Single swaps in a nanobody designed against a MoaD family protein

A tyrosine, set in a loop between a glycine and a leucine, is the most distinctive residue of the site considered here. The target is a MoaD family protein from the TACK group, and the binder is a 123-residue nanobody. All structures and outcomes below are computed rather than measured, and real binding may differ.

Target sequence: MKVKVEYIGHIRNVIGSVKEEEVEIRDNSSIADLLMFLSEKYGEPFKNAIYEKKGTDVKSNYIVTVNGYLLNQLKGIETKLKNGDHVVLLPIVSGG

Starting binder: QLQLQESGPGLVKPSETLSLTCTVSGGSSSSSNIIYGWIRQPPGKGLEWIGHIDNNRNTNYNPSLENRVTISVDTSKNQFSLKLSSVTAADTAVYYCARLDVYPGSPHPSDYRGQGTLVTVSS

Structure prediction before any mutation:
């Protein structure tokens, strides 16, 4: 399946100024699976930007949305994605 | 159109508590998902995230500040606040309030920021 990932804020500097991309992943993939795929694609700079030092918890200053829904309104990081879903990754650091 | 305005003392003594209020005015939002945040910029440094609270009262604080930070929301007054305890000269910065409105069915959040207010920590 294909999902669109949009990057907002300073994470773009980590991944080569990509604003958005279409990502092809396995059917029934979760947000956790998507982040792991992107971590392999972009390497340690991506991991260090988005995960806490311990384990695979997303840093507290990052917001993840799926089609405009926050993860805490869904099933958290285990939320299943569908073909055509729009995922947004953004830190709460004003670009102002 | 939504507007954010910081208010509070511009001068705070060391060891005291820095207290700021952000007042939200203008229009209304159809979003059920609102995030209220605080950021700061110390002189000659980059922006630093302080923390945020959502409209379910879930808080997320910068780990380097978390034992000194309290963020709260008063929806009846359209206000949210920052308290930073035990301040030192290192807490001198321009403080900004921020709000992020996330809309179901829309990929693009609405992002709002105040003009900033300088808070100086000095004897």
């Amino acid at each position: 399946m294909k999902v669109k990932v949009e990057y907002i804020g300073h994470i773009r500097n980590v991944i080569g100024s990509v604003k958005e991309e279409e990502v092809e992943i396995r059917d029934n993939s979760s947000i956790a699976d998507l982040l792991m795929f992107l971590s392999e694609k972009y390497g340690e700079p991506f991991k260090n930007a988005i995960y806490e030092k311990k384990g695979t918890d997303v840093k507290s200053n990052y917001i993840v949305t799926v089609n405009g829904y926050l993860l805490n309104q869904l099933k958290g990081i285990e939320t299943k994605l569908k073909n055509g879903d729009h995922v947004v990754l953004l830190p709460i650091v004003s670009g102002g | 159109q939504l507007q954010l305005q910081e208010s509070g003392p511009g001068l705070v003594k060391p060891s005291e508590t820095l207290s700021l209020t952000c007042t939200v005015s203008g229009g209304s939002s159809s979003s059920s998902n609102i995030i209220y945040g605080w950021i700061r910029q110390p002189p000659g440094k980059g922006l630093e995230w302080i923390g945020h609270i959502d409209n379910n009262r879930n808080t997320n604080y910068n780990p380097s500040l978390e034992n000194r930070v309290t963020i709260s929301v008063d929806t009846s007054k359209n206000q949210f606040s920052l308290k930073l305890s035990s301040v030192t000269a290192a807490d001198t910065a321009v403080y900004y309030c921020a709000r992020l409105d996330v809309y179901p069915g829309s990929p693009h959040p609405s992002d709002y920021r105040g003009q900033g207010t300088l808070v100086t920590v000095s004897s």

Residues are numbered sequentially along each chain, not by an antibody scheme. Each trial makes one swap in the parent, the best design up to that point.

1. For the D54→R variant, the interface with the target is predicted to be worse. The swap reverses a charge in the binder's CDR2, but neither version can be placed reliably on the target, so contacts cannot explain the result. The starting design remains the parent.

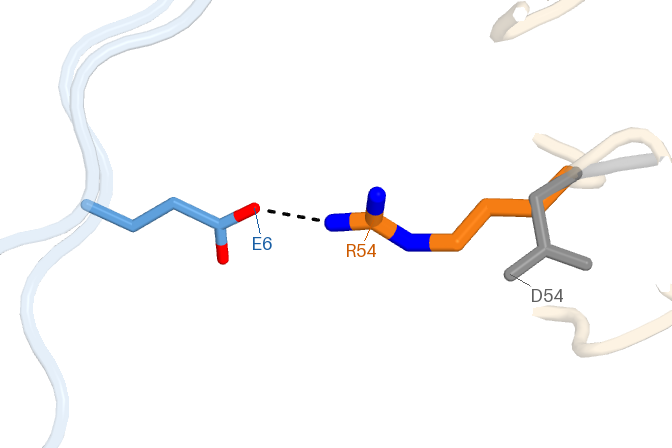
D54→R near target E6, with the old binder laid onto the new pose, the old side chain in gray, the new one in orange and the target residue in blue. Throughout, dashed lines are the polar contacts of just the one model drawn; the description keeps to bonds found in a majority of the models.

2. With H52→I present in CDR2, the binder's hold on the target is expected to loosen. A polar ring gives way to a branched aliphatic side chain, but the binding mode is uncertain both before and after, leaving the cause unresolved. H52 stays.

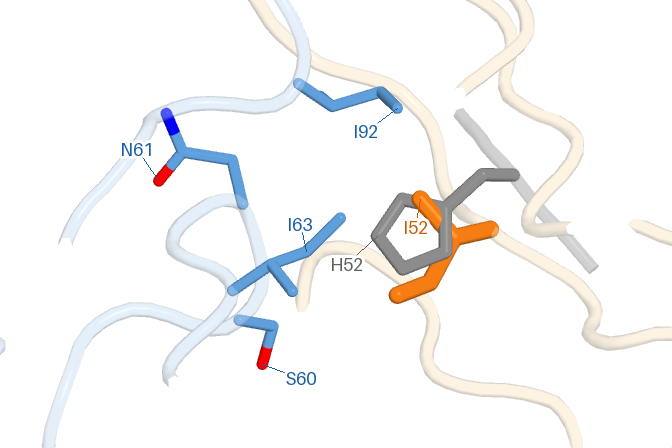
H52→I, with target S60, N61, I63 and I92.

3. D111→I in the binder's CDR3 strengthens predicted binding. Where the parent has no dependable placement, the variant settles with I111 grazing target I8 and L90. So light a contact suggests that removing a charge beside these hydrophobic strand residues may matter more than added packing. The variant becomes the parent.

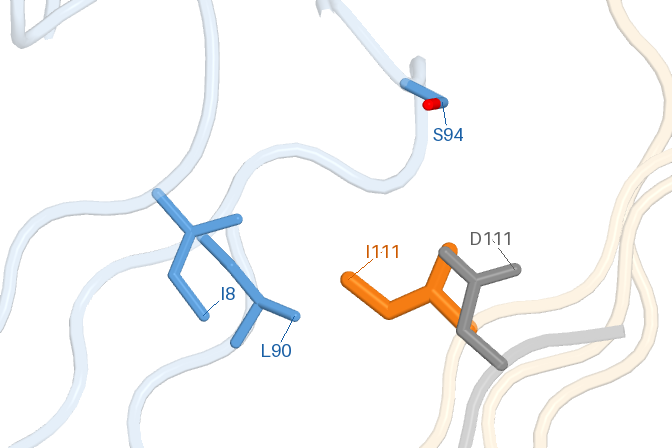
D111→I, with target I8, L90 and S94.

4. The I111→L variant is predicted to bind about as tightly as the parent. Leucine gives up the light contact with target I8 and L90, and binder N33 no longer rests against target L70. Neither loss appears costly here, and I111 is retained.

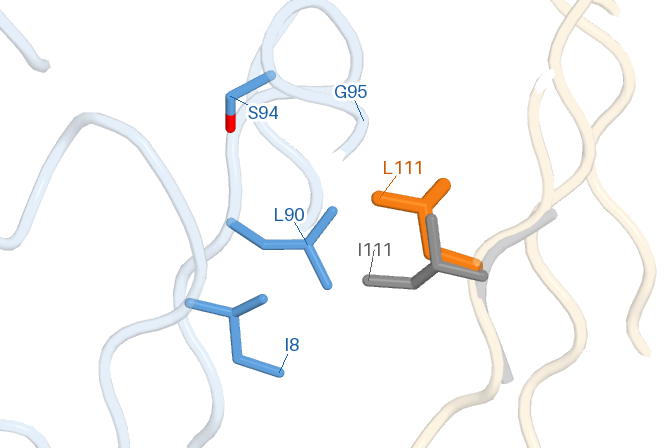
I111→L, with target I8, L90, S94 and G95.

5. Compared with the parent, V102→S is computed to be worse. The CDR3 valine lies against target T65 and G68, whereas the serine variant has no well-defined position on the target. A small polar side chain probably cannot replace that nonpolar packing. V102 stays.

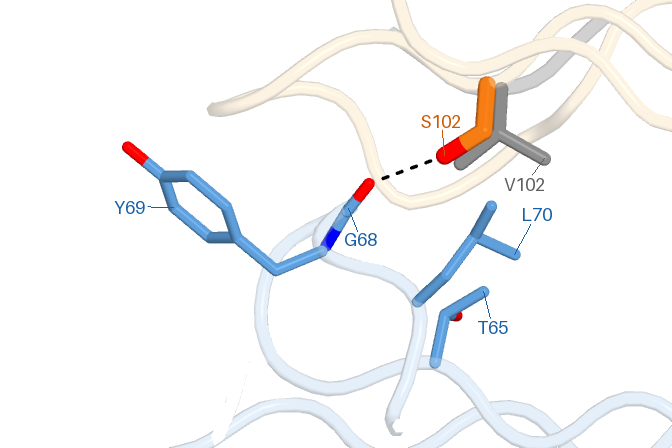
V102→S, with target T65, G68, Y69 and L70.

6. If G37→S is made in CDR1, predicted binding goes down. The glycine only brushes target I92, yet with serine the binding mode becomes uncertain. The position may lack room for a side chain, although this faint contact does not establish that. The swap is dropped.

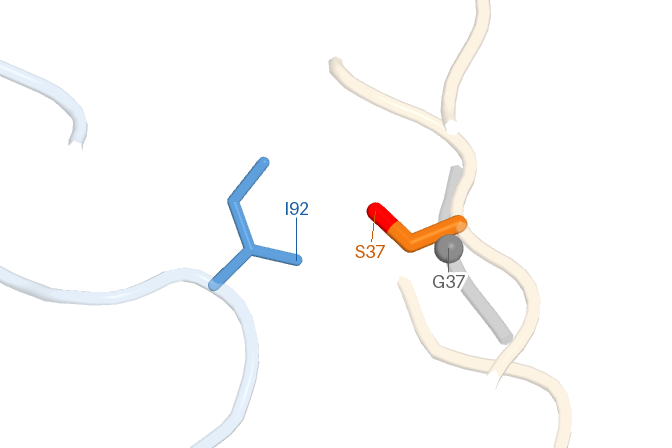
G37→S, with target I92.

7. For the P109→I variant, the modelled interface is far better. The CDR3 proline sits against target I8, while isoleucine engages target V88 and L90 instead. Its branched side chain seems to fit this hydrophobic strand surface well enough to outweigh a lost hydrogen bond from binder H108 to target E6. The swap is carried forward alongside I111.

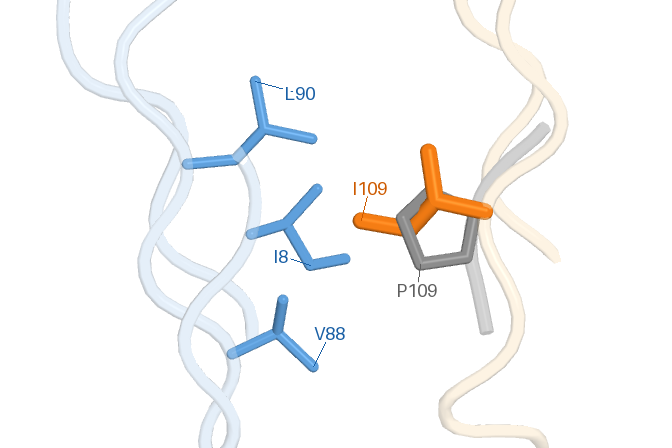
P109→I, with target I8, V88 and L90.

8. With P104→L in CDR3, the binder's hold is expected to loosen. Both residues lie against target Y69, but in the variant binder I109 loses contact with target V88. Proline's rigid backbone may help position the rest of the loop. P104 is kept.

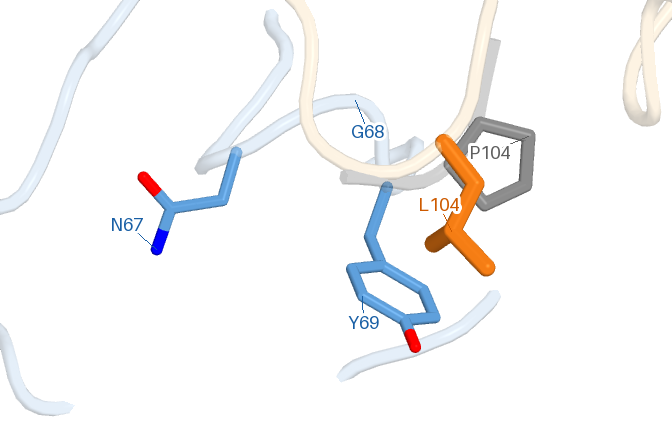
P104→L, with target N67, G68 and Y69.

9. I109→L in the binder greatly weakens predicted binding. Leucine keeps the contact with target V88 but loses target L90, and new packing between binder L100 and target I63 does not compensate. Since the two side chains are isomers, the position of the branch probably matters. I109 stays.

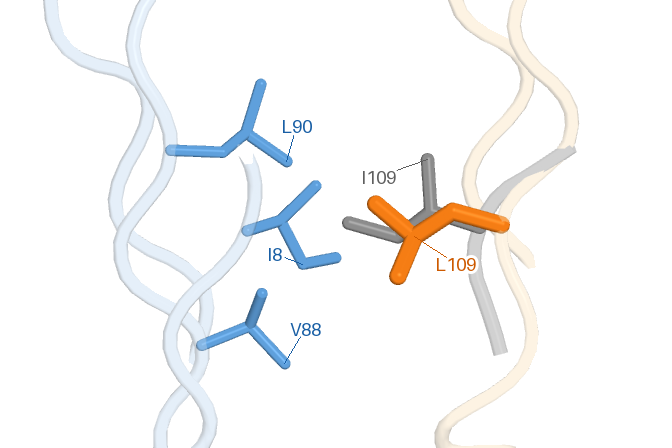
I109→L, with target I8, V88 and L90.

10. The I111→L variant, now made with I109 in place, is predicted to bind less tightly than the parent. Either residue only skims target I8 and L90, and binder L100 gains a contact with target I63. These contacts do not explain why a swap that is neutral in trial 4 now carries a cost. The parent is unchanged.

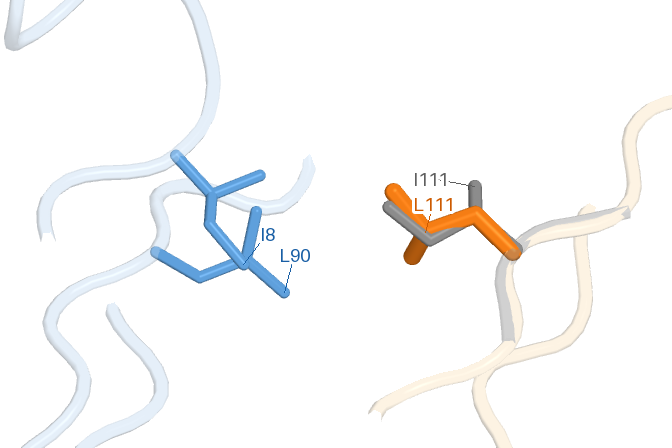
I111→L, with target I8 and L90.

11. Relative to the parent, I35→L in CDR1 is computed to be far worse. Both side chains meet target I63 and L70, but binder H52 loses its own contact with target I63. Leucine's different shape may disturb the neighbouring packing even while it keeps the same partners. I35 is retained.

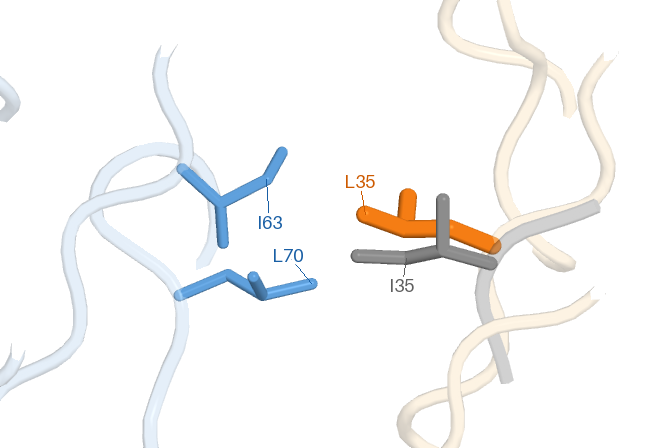
I35→L, with target I63 and L70.

12. If N33→S is made in CDR1, predicted binding stays about the same. Asparagine and serine each form a hydrogen bond to target Q73, in a helix, which suggests that either small polar side chain can fill the role. The parent keeps N33.

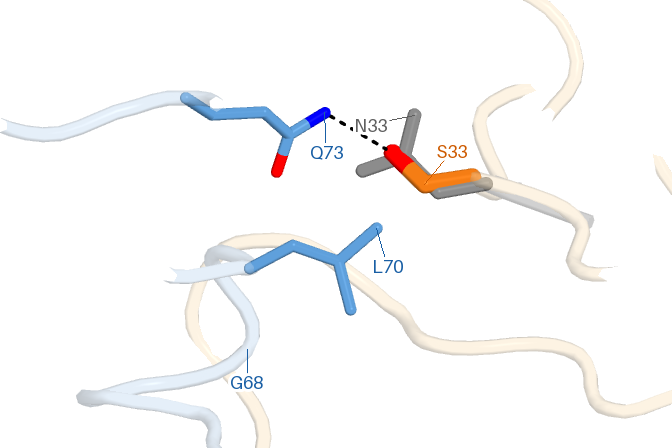
N33→S, with target G68, L70 and Q73.

13. For the P107→R variant, the predicted interface is much worse. The CDR3 proline rests against target H86, and with arginine the binder can no longer be placed reliably. A long, charged side chain may sacrifice both the compact contact and the loop's shape. P107 stays.

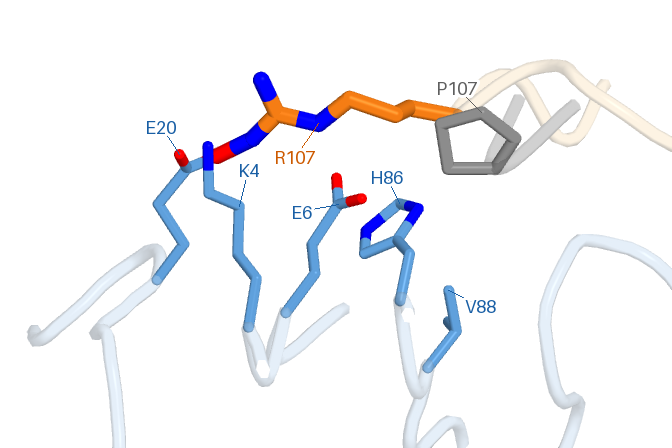
P107→R, with target K4, E6, E20, H86 and V88.

14. With D54→Y present in CDR2, the binder's hold is expected to tighten. Aspartate's hydrogen bond to target N72 is replaced by tyrosine packing against target L70 and N72, and binder N60 gains a hydrogen bond to the backbone of target S60. A neutral aromatic ring plausibly covers this partly hydrophobic surface better than a charged group. The variant becomes the parent.

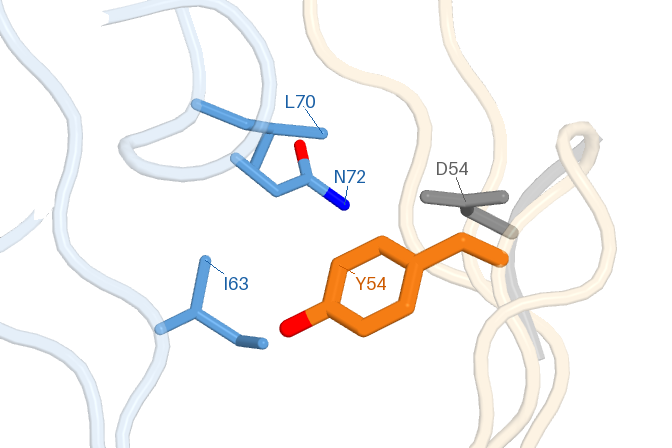
D54→Y, with target I63, L70 and N72.

15. S106→T in the binder's CDR3 leaves predicted binding essentially as it is. Both residues form a backbone-to-backbone hydrogen bond with target G68, so the added methyl group probably has little to act on. S106 is kept.

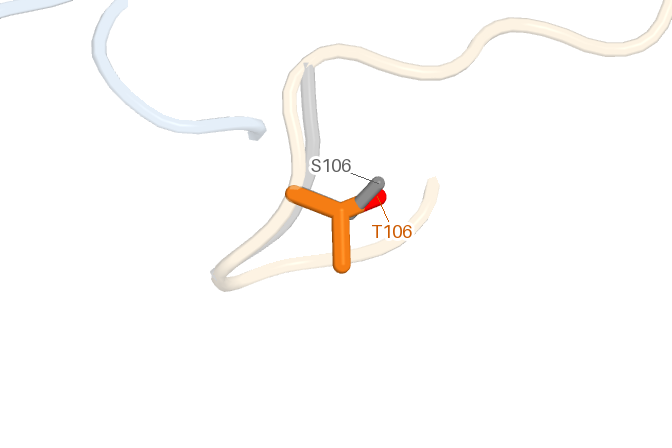
S106→T, with no target residue close enough to be drawn.

16. The P107→H variant is predicted to bind far less tightly than the parent. Proline's packing against target H86 gives way to an uncertain binding mode, as it does with arginine. The similar result with two different replacements points to proline's compact ring or its backbone constraint. The swap is discarded.

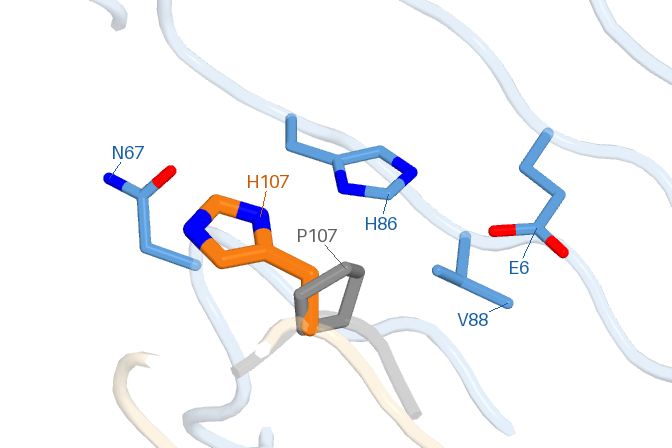
P107→H, with target E6, N67, H86 and V88.

17. Against the parent, S32→G is computed to be about equivalent. Neither residue at this CDR1 position makes a persistent contact with the target, which probably explains the tolerance. S32 stays.

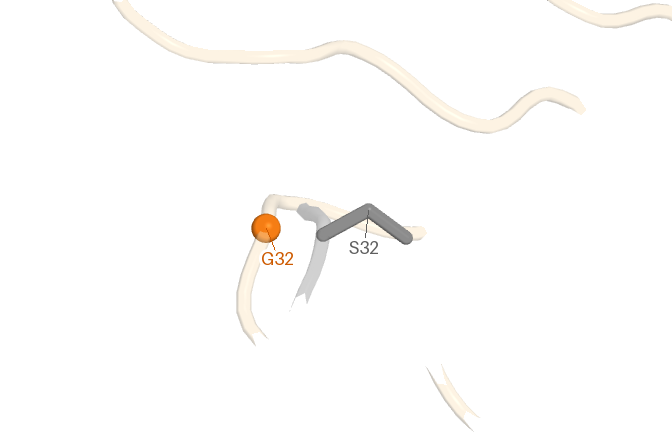
S32→G, with no target residue near enough to be shown.

18. If I34→Y is made in CDR1, predicted binding holds about steady. Neither side chain engages the target consistently. Elsewhere, binder I39 gains a contact with target V93 while binder V102 loses one with target G68, changes that may be minor or may cancel. The parent keeps I34.

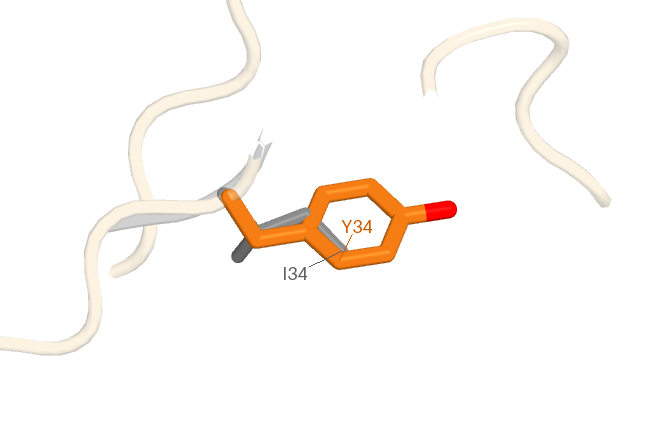
I34→Y, with no target residue close enough to be drawn.

The best design overall is that of trial 14, which carries D54→Y, P109→I and D111→I. It is predicted to bind far better than the starting design, and its interface is modelled with confidence.

Final binder: QLQLQESGPGLVKPSETLSLTCTVSGGSSSSSNIIYGWIRQPPGKGLEWIGHIYNNRNTNYNPSLENRVTISVDTSKNQFSLKLSSVTAADTAVYYCARLDVYPGSPHISIYRGQGTLVTVSS

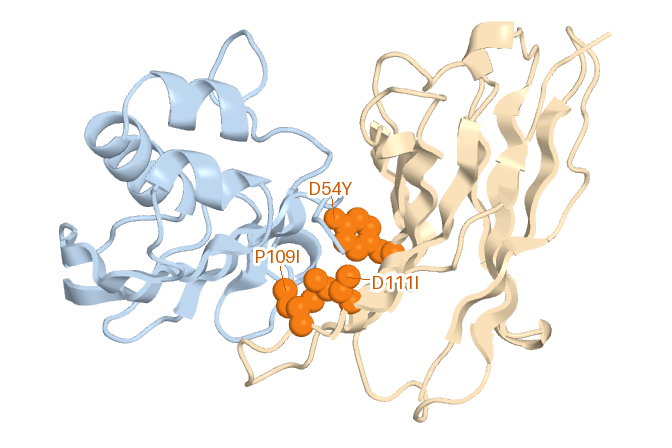
The whole final complex, with the target in pale blue, the binder in pale orange and the side chains that differ from the start as orange spheres.

The predictions favor closely fitted hydrophobic side chains over the target's strands. Isoleucine at binder position 109 spans target V88 and L90 and gives the largest gain, while isoleucine at 111 is preferred to aspartate beside target I8 and L90. Around target L70, they favor binder I35, which also reaches target I63, together with nonpolar valine at binder position 102 and tyrosine at 54. Binder H52 lies against target I63 and I92. Binder framework residues I39, L47 and W49, all untested, extend the interface over target I92 and V93.

In CDR3, the predictions favor prolines at 104 and 107, against target Y69 and H86 respectively. Between them, binder G105 and S106 form backbone hydrogen bonds with target N67 and G68. Binder position 33 accepts asparagine or serine as a partner for target Q73, and binder positions 32, 34 and 106 tolerate the swaps tried.

The binder changes that the predictions most disfavor are leucine in place of isoleucine at 35 or 109, and arginine or histidine at 107. Serine at 37 or 102 and leucine at 104 also carry a predicted cost, as does leucine at 111 once I109 is present. So do isoleucine at 52 and arginine at 54, both tried only in the starting design. On this target, side-chain shape appears to matter as well as hydrophobicity.